Fitting an antibody to an RNA methyltransferase

An arginine projects from one helix of our target, offering a positive charge at the end of a long, partly greasy stalk. Around it lie small hydrophobic residues, other charges and neighboring strands and loops. The protein is an RNA methyltransferase from Actinomycetes, possibly just one domain of it, and the binder is an antibody Fv. Every structure and binding verdict here comes from computation, with no experiment behind it.

Target sequence: MVVLDPPRAGAGRKTVEHLSSLGARRIAYVACDPAALARDLAYFRDGGYRVRTLRVFDLFPMTHHVECVAILEPAEKGR

Starting antibody: VH: QVQLVESGGGVVQPGRSLRLSCAASGFTDDINIDHWVRQTTGKGLEWVAIIVDFINFTYYADSVKGRLTISRDNSKNTLYLQMNSLRVEDTALYYCAREVKDAKTGEILMAIWGQGTMVTVSS VL: DIQMTQSPSTLSASVGDRVTITCRASQSVDDLLAWYQQKPGKAPNLLIYKASSLYSGVPSRFSGSGSGTEFTLTISSLQPDDFATYYCQQDYIRWTFGQGTRVEIK

Modelled complex:
């Protein structure tokens, strides 16, 4: 399993493309910015991954901080 | 020919409600990140809300939390902004905007905006 | 939140002039800064993203530079189509816009 904890801006397209080429069976993605997460997950989908599970945590009520944990896995062939 | 078209604006009294709609057409993206952004003649552009549809995440500017709600209906390809308890300071031109991939680089950017719909809150 | 301050607020220029607009962030936004152009009655159009990357279809006379807290948009030779209002926008933490810079004919 590869664990990814990118900066607030996310990993970015080029980094995600590289990680997708490594063929990991599971990727754990930890994010504090939902928009950056969404962009990176779209890049992972282009790289042949799908979201297995996603959990969103509101670490402190009434703050602007969230934590998201996504578990990614290779998509089935023919996708 | 991607397009966003806002509707539902109007003149209302303080404390009343409006629902804005944003009809999307021509998009082929599987995952959409959408925003509402408003503009006043004196204050310029102010971000209002985001929806990250595939994780059911919404987030709001502090000035509108608890009063405005962003949502999507994918069967109608339409984004909404439900506006409750409207205040005079909510008077603005409201744009919807969608993040899309740049055709050349694949970068996901807030590049597609609608024409805006005007909301006027006055007595 | 992160305040974005543009200067100048208004700029008078002639066709062919080199125009520079600055944007200052109240704290570092790394390179996560975009520039938009807006004409009256129209939606904003994206020009520059990630401080210096030109969006597809935008003329090469537009360029951006900077990182951290100081950013510039440059129009190398102003054209009639470039008279508009320009906004910087950060997306490092949420989304905030500068107050705008109006470029008008001298």

Numbering runs sequentially along each chain. Antibody residues carry a VH or VL label, and unlabeled residues belong to the target. Each design mutates the baseline, meaning the best design so far, and is compared with it.

1. The first design pairs VH p.Ile108Leu in CDR-H3 with VL p.Ile93Ser in CDR-L3. VH Ile108 rests against Arg39 and Tyr43, hydrogen bonding to the latter through its backbone, while VL Ile93 leans on Arg8. The variant is predicted to associate more readily than the starting antibody and becomes the baseline. The leucine keeps both links to Tyr43, and the serine adds a hydrogen bond to Arg8. The pose also shifts, bringing VH Phe54 against Arg45 and breaking the salt bridge from VH Glu99 to Arg39. A hydroxyl plausibly suits Arg8, but either mutation could be responsible.

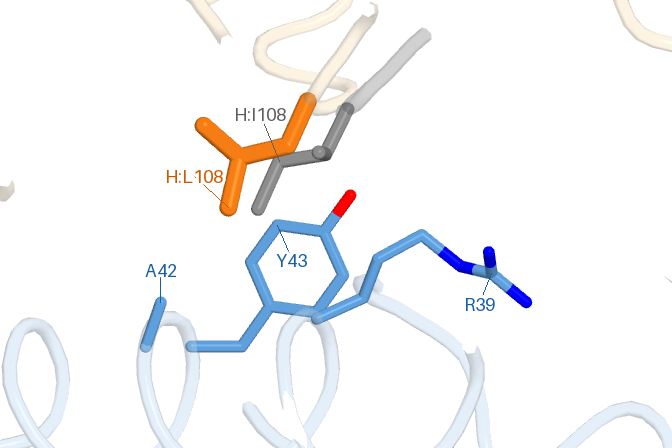
VH p.Ile108Leu beside Arg39, Ala42 and Tyr43, with the old side chain gray, the new one orange and target residues blue, as in all the close-ups. Only one of the repeated predictions is pictured each time, with dashes for its possible hydrogen bonds; a bond that most other predictions lack is treated as absent in the text.

2. Next come VH p.Phe54Tyr and VH p.Leu108Val. The phenylalanine, in CDR-H2, lies across Leu41, Ala42 and Arg45, and the leucine holds Tyr43. According to the model, this variant should bind far less tightly than the baseline. The valine still reaches Tyr43, but in a shifted pose the tyrosine sits on Ala38 and Leu41, and VH Asp30 loses Arg45. The added hydroxyl may fit this patch poorly, though the valine could share the blame.

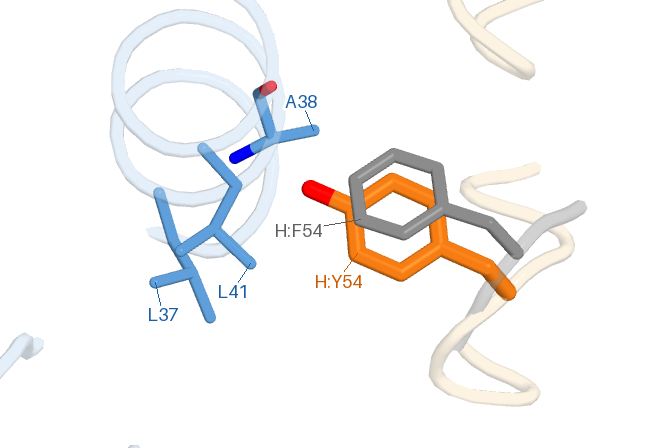
VH p.Phe54Tyr with Leu37, Ala38 and Leu41, the old binder overlaid on the new pose.

3. VH p.Asp30Glu lengthens a CDR-H1 residue that holds Arg45 by a salt bridge and a backbone hydrogen bond, while VL p.Ser93Tyr replaces the serine bonded to Arg8. The predicted interaction loses strength against the baseline. The glutamate keeps only the salt bridge. The tyrosine touches Arg8, Asp33 and His65 and moves its hydrogen bond to His65, and VH Glu107 loses its salt bridge to Arg13. The extra surface apparently fails to repay the lost bonds.

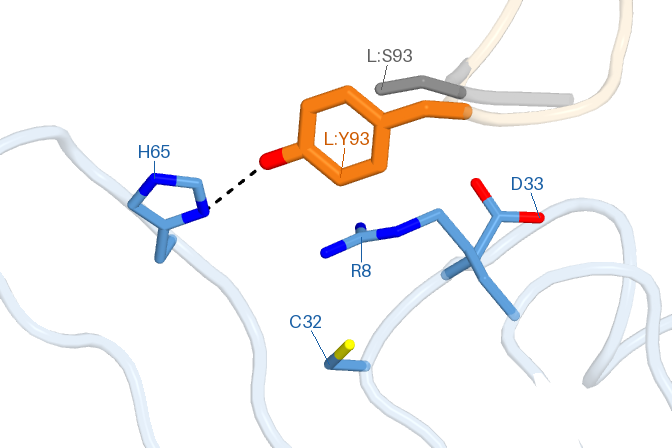
VL p.Ser93Tyr among Arg8, Cys32, Asp33 and His65.

4. VH p.Asp30Gln and VH p.Phe54Val alter two partners of Arg45, the acid that pairs with it and the ring that also covers Leu41 and Ala42. Together they are predicted to disfavor binding strongly. The model finds no reliable placement for the antibody, so new contacts cannot be read. Removing a charge and shrinking a hydrophobic side chain at the same helix may simply cost too much.

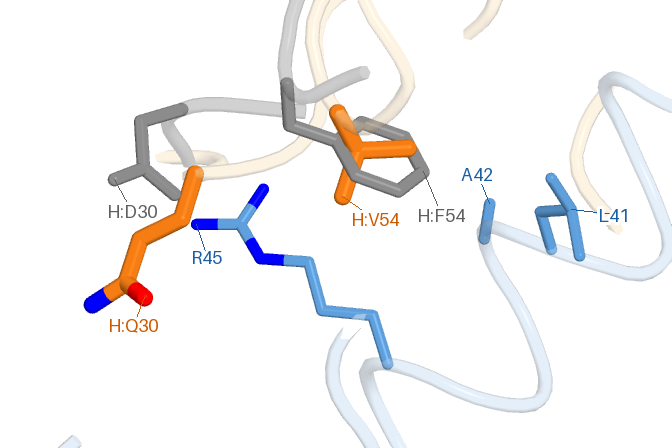
VH p.Phe54Val and VH p.Asp30Gln near Leu41, Ala42 and Arg45, the variant overlaid on the earlier design's pose.

5. VH p.Tyr59Leu replaces a CDR-H2 ring resting on Pro34, and VH p.Gly106Arg fills out a CDR-H3 glycine that only grazes Arg13 and Tyr43. The expected effect is much weaker binding, with no dependable pose. Aromatic rings stack well on proline, which leucine cannot mimic, and a new arginine could repel Arg13 or strain the loop. Either explanation would fit.

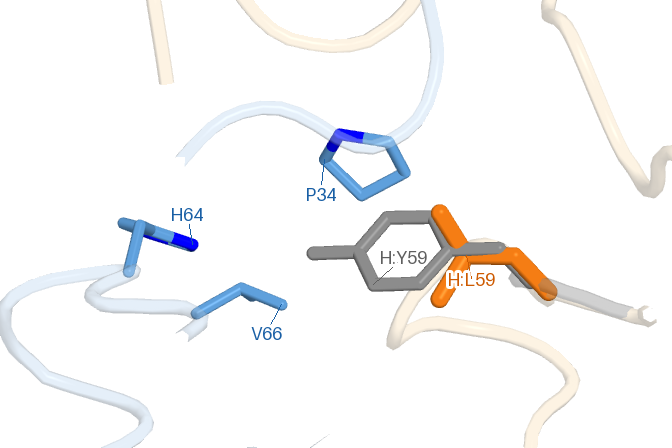
VH p.Tyr59Leu with Pro34, His64 and Val66.

6. VH p.Ile31Leu reshapes a CDR-H1 residue that brushes Ala42 and Arg45, and VH p.Ile55Val trims a CDR-H2 residue lying on Leu41 and Val51. Swapped into the baseline, the pair boosts predicted binding, and both are carried forward. The leucine settles against Arg45, while the valine keeps the old partners and adds Leu54. Both remain hydrophobic, so a closer fit of shapes is the likely reason.

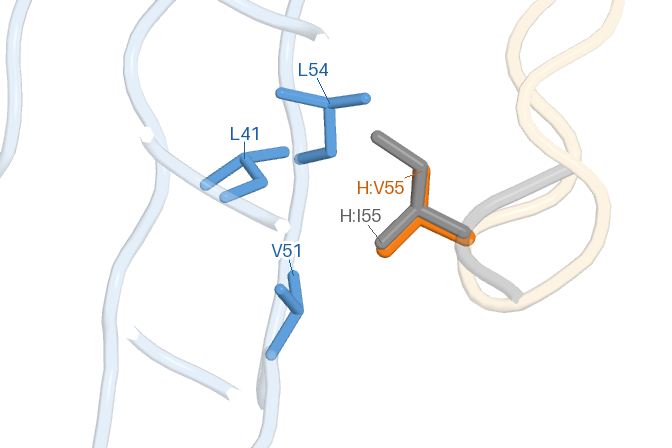
VH p.Ile55Val against Leu41, Val51 and Leu54.

7. This design combines VH p.Phe54Leu, at the ring covering Leu41, Ala42 and Arg45, with VH p.Gly106Tyr, at the glycine skirting Arg13 and Tyr43. The variant is predicted to associate far less readily than the baseline, and its placement is too uncertain to interpret. Leucine may lack the flat face needed on the helix, or the loop may have no room for tyrosine.

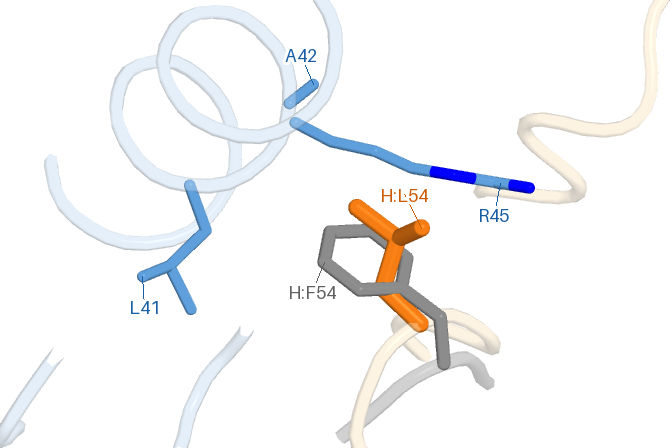
VH p.Phe54Leu beside Leu41, Ala42 and Arg45.

8. VL p.Ser53Asn changes a CDR-L2 residue with no lasting hold on the target. By prediction, the variant should bind about as well as the baseline, which stays in place. The asparagine finds no partner either, as one might expect of a mild polar exchange outside the interface.

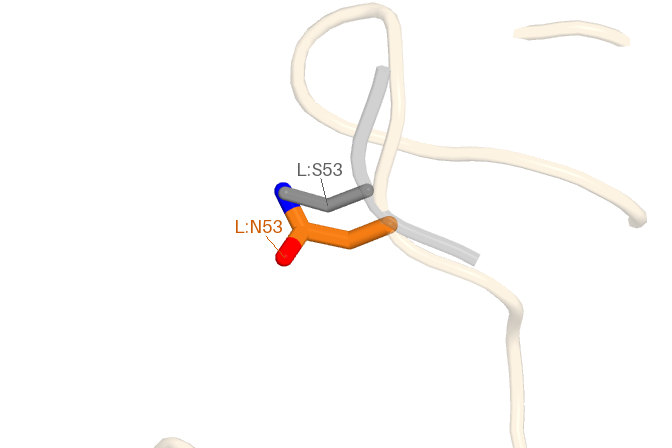
VL p.Ser53Asn, with no target residue near enough to draw.

9. VH p.Tyr59Trp enlarges the ring on Pro34, and VL p.Ser93Lys replaces the hydroxyl bonded to Arg8. The modelled interaction roughly keeps the strength of the baseline, and neither mutation is retained. Tryptophan covers both Pro34 and Val66, whereas lysine only skims Arg8 and Asp33. A gain may offset a loss, or both positions may just tolerate these changes.

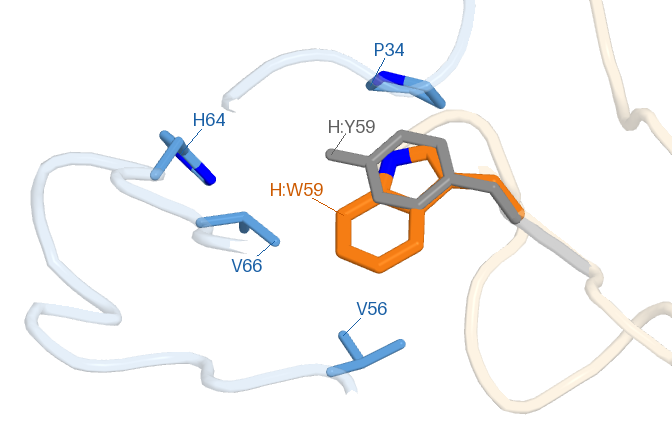
VH p.Tyr59Trp with Pro34, Val56, His64 and Val66.

10. VL p.Tyr55His alters another CDR-L2 residue that makes no consistent contact with the target. Its predicted influence on binding is about neutral, so the baseline stands. Histidine is no more engaged than tyrosine, suggesting that this part of the loop contributes little.

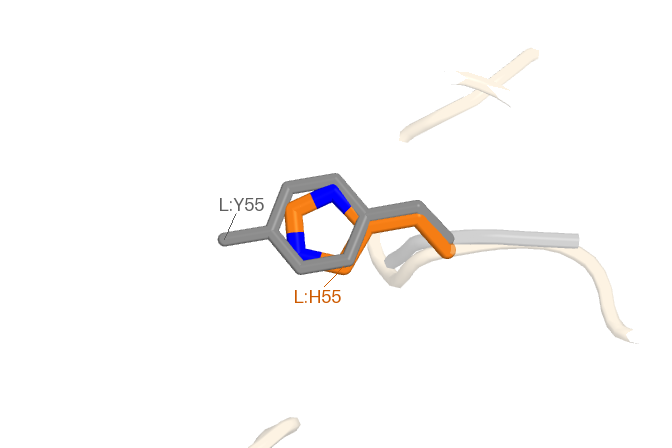
VL p.Tyr55His, with no target residue within drawing range.

11. VH p.Asp34Glu, VH p.Asn56Asp and VH p.Tyr59Phe arrive together. Of the old residues, only the tyrosine has a steady partner, Pro34. The expected effect is stronger binding, and all three enter the baseline. Phenylalanine stays on Pro34 and neither acid engages the target, so contacts do not explain the gain. Extra negative charge near an arginine-rich site, or a subtle change in loop shape, might contribute.

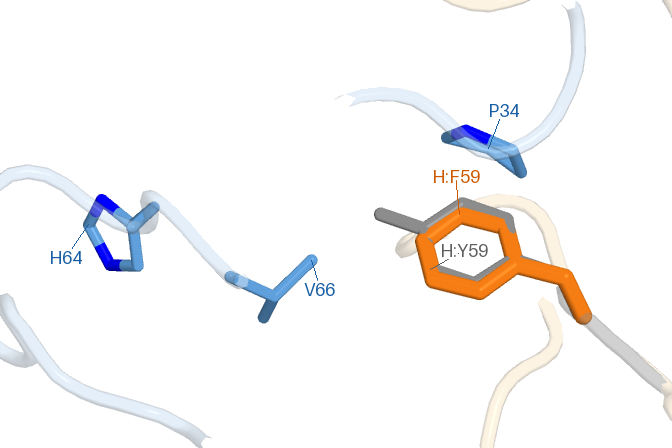
VH p.Tyr59Phe beside Pro34, His64 and Val66.

12. VH p.Leu31His puts a polar ring where leucine now rests on Ala42 and Arg45. Swapped into the baseline, it leaves predicted binding essentially unaltered and is not kept. Histidine makes only glancing contact with Ala42, Arg45 and Asp46, while VH Ile33 closes onto Ala38. The leucine's packing appears to be dispensable, or made up for nearby.

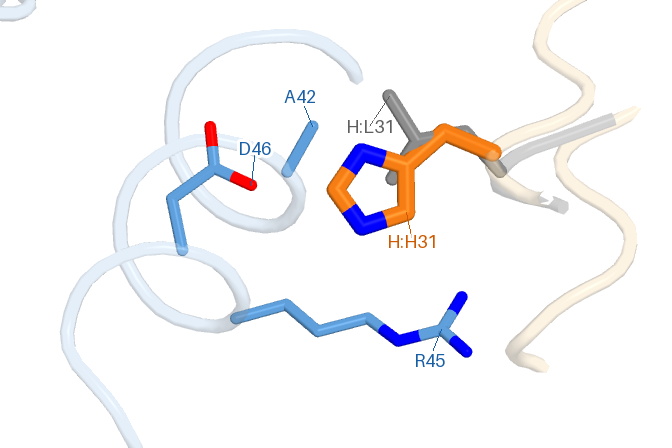
VH p.Leu31His near Ala42, Arg45 and Asp46.

13. VH p.Lys101Pro replaces the CDR-H3 lysine that forms a salt bridge with Asp46. This variant is predicted to associate less readily than the baseline. Proline makes no stable contact, and the links from VH Glu107 to Arg13 and from VL Asp91 to Arg39 also go. The lost charge pair is the simplest explanation, although proline may also bend the loop.

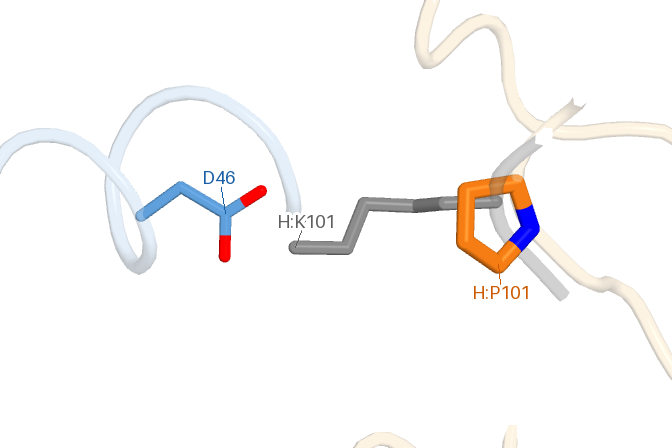
VH p.Lys101Pro opposite Asp46.

14. VH p.Phe59Tyr restores the hydroxyl to the ring on Pro34. The variant should bind about as well as the baseline, the model says, so phenylalanine stays. Tyrosine adds contact with Val66 and a hydrogen bond to the backbone of His64, with no evident benefit. The hydroxyl seems optional, which points to one or both acids as the source of the gain in design 11.

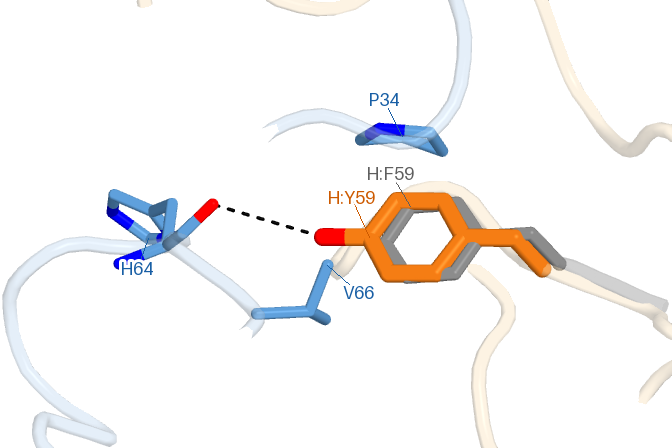
VH p.Phe59Tyr with Pro34, His64 and Val66.

15. VH p.Leu31His returns alongside VH p.Val55Leu and VH p.Glu107Trp. The leucine touches Ala42 and Arg45, the valine touches Leu41, Val51 and Leu54, and the glutamate has a salt bridge to Arg13 and a hydrogen bond to Tyr43. The predicted interaction loses a great deal of strength against the baseline. Histidine bonds to Asp46 and the new leucine keeps the valine's partners, but tryptophan trades its predecessor's polar links for contact with Gly12. Since histidine alone is neutral, suspicion falls on the tryptophan's bulk and lack of charge, or on crowding at VH position 55.

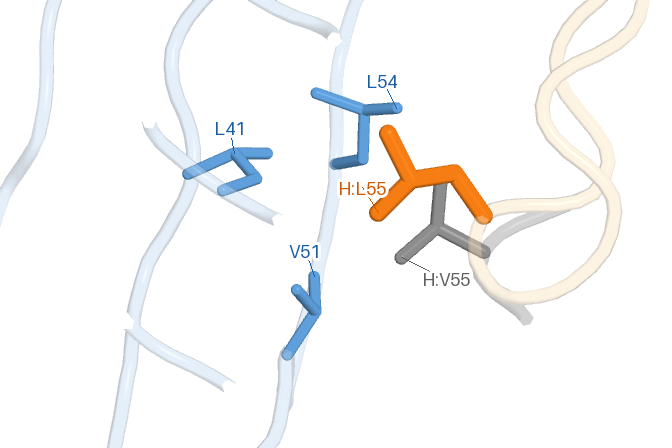
VH p.Val55Leu against Leu41, Val51 and Leu54.

16. VH p.Ile50Lys changes a CDR-H2 residue that only just reaches Ala38. The mutation is predicted to disfavor binding strongly, and no trustworthy pose emerges. Lysine probably puts a charge in a sheltered hydrophobic spot, where it could upset the interface or the antibody's own packing.

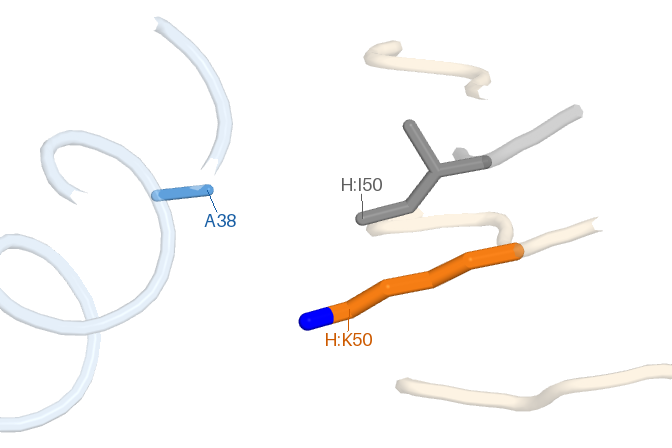
VH p.Ile50Lys near Ala38.

17. VH p.Ile33Thr and VH p.Phe59Asn make two hydrophobic positions polar. The CDR-H1 isoleucine lightly touches Ala38 and Ala42, and the phenylalanine covers Pro34. The expected effect is much weaker binding. Threonine has no steady partner, asparagine still meets Pro34, and VH Leu108 loses its backbone bond to Tyr43. Both new side chains probably cover this nonpolar surface poorly, though their effects cannot be separated.

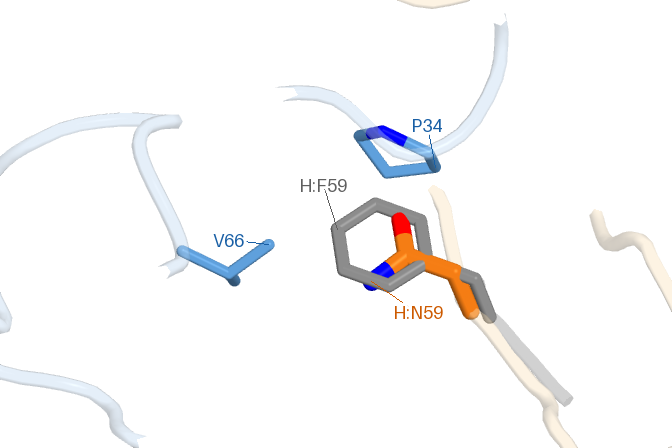
VH p.Phe59Asn beside Pro34 and Val66.

18. VH p.Leu109Ala shortens a CDR-H3 residue with no persistent target contact. Swapped into the baseline, it boosts predicted binding and is kept. Alanine makes no contact either. VL Leu32 gains packing on Arg39, while VH Val55 leaves Leu54 and VH Glu107 gives up its polar links to Arg13 and Tyr43. That exchange does not explain the improvement, which may come from the loop settling differently.

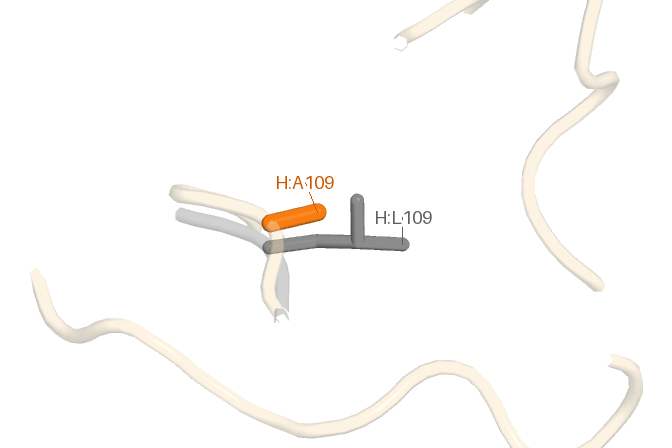
VH p.Leu109Ala, with no target residue close enough to show.

Design 18 is the overall best, with a confidently modelled interface and far better predicted binding than the start. It carries VH p.Ile31Leu, p.Asp34Glu, p.Ile55Val, p.Asn56Asp, p.Tyr59Phe, p.Ile108Leu and p.Leu109Ala, plus VL p.Ile93Ser.

Final antibody: VH: QVQLVESGGGVVQPGRSLRLSCAASGFTDDLNIEHWVRQTTGKGLEWVAIIVDFVDFTFYADSVKGRLTISRDNSKNTLYLQMNSLRVEDTALYYCAREVKDAKTGELAMAIWGQGTMVTVSS VL: DIQMTQSPSTLSASVGDRVTITCRASQSVDDLLAWYQQKPGKAPNLLIYKASSLYSGVPSRFSGSGSGTEFTLTISSLQPDDFATYYCQQDYSRWTFGQGTRVEIK

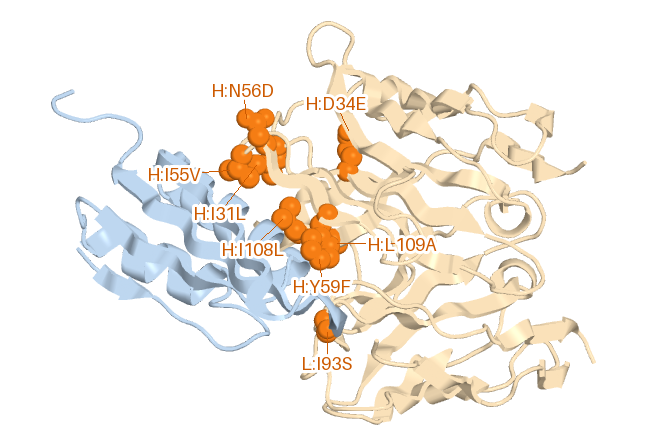
The final complex, with the target pale blue, the antibody pale orange and side chains that differ from the start shown as orange spheres.

So what does this target want? The predictions favor a hydrophobic CDR-H2 face: VH Phe54 across Leu41, Ala42 and Arg45, a compact VH Val55 on Leu41 and Val51, VH Phe57 reaching from Pro34 to Leu54 and Val56, and an aromatic ring at VH position 59 on Pro34. Around it they favor matched charges, with VH Asp30 on Arg45, VH Lys101 on Asp46 and VL Asp91 on Arg39. VH Leu108 holds Tyr43, and VL Ser93 offers Arg8 a hydrogen bond, though that position allows some variety. Small changes to residues that do not touch the target, such as alanine at VH position 109, can help too.

The predictions argue against lysine at VH position 50 and proline at VH position 101. They also caution against replacing VH Phe54 or VH Gly106, losing the ring at VH position 59, or putting tryptophan at VH position 107, although each of those changes appears only alongside other mutations.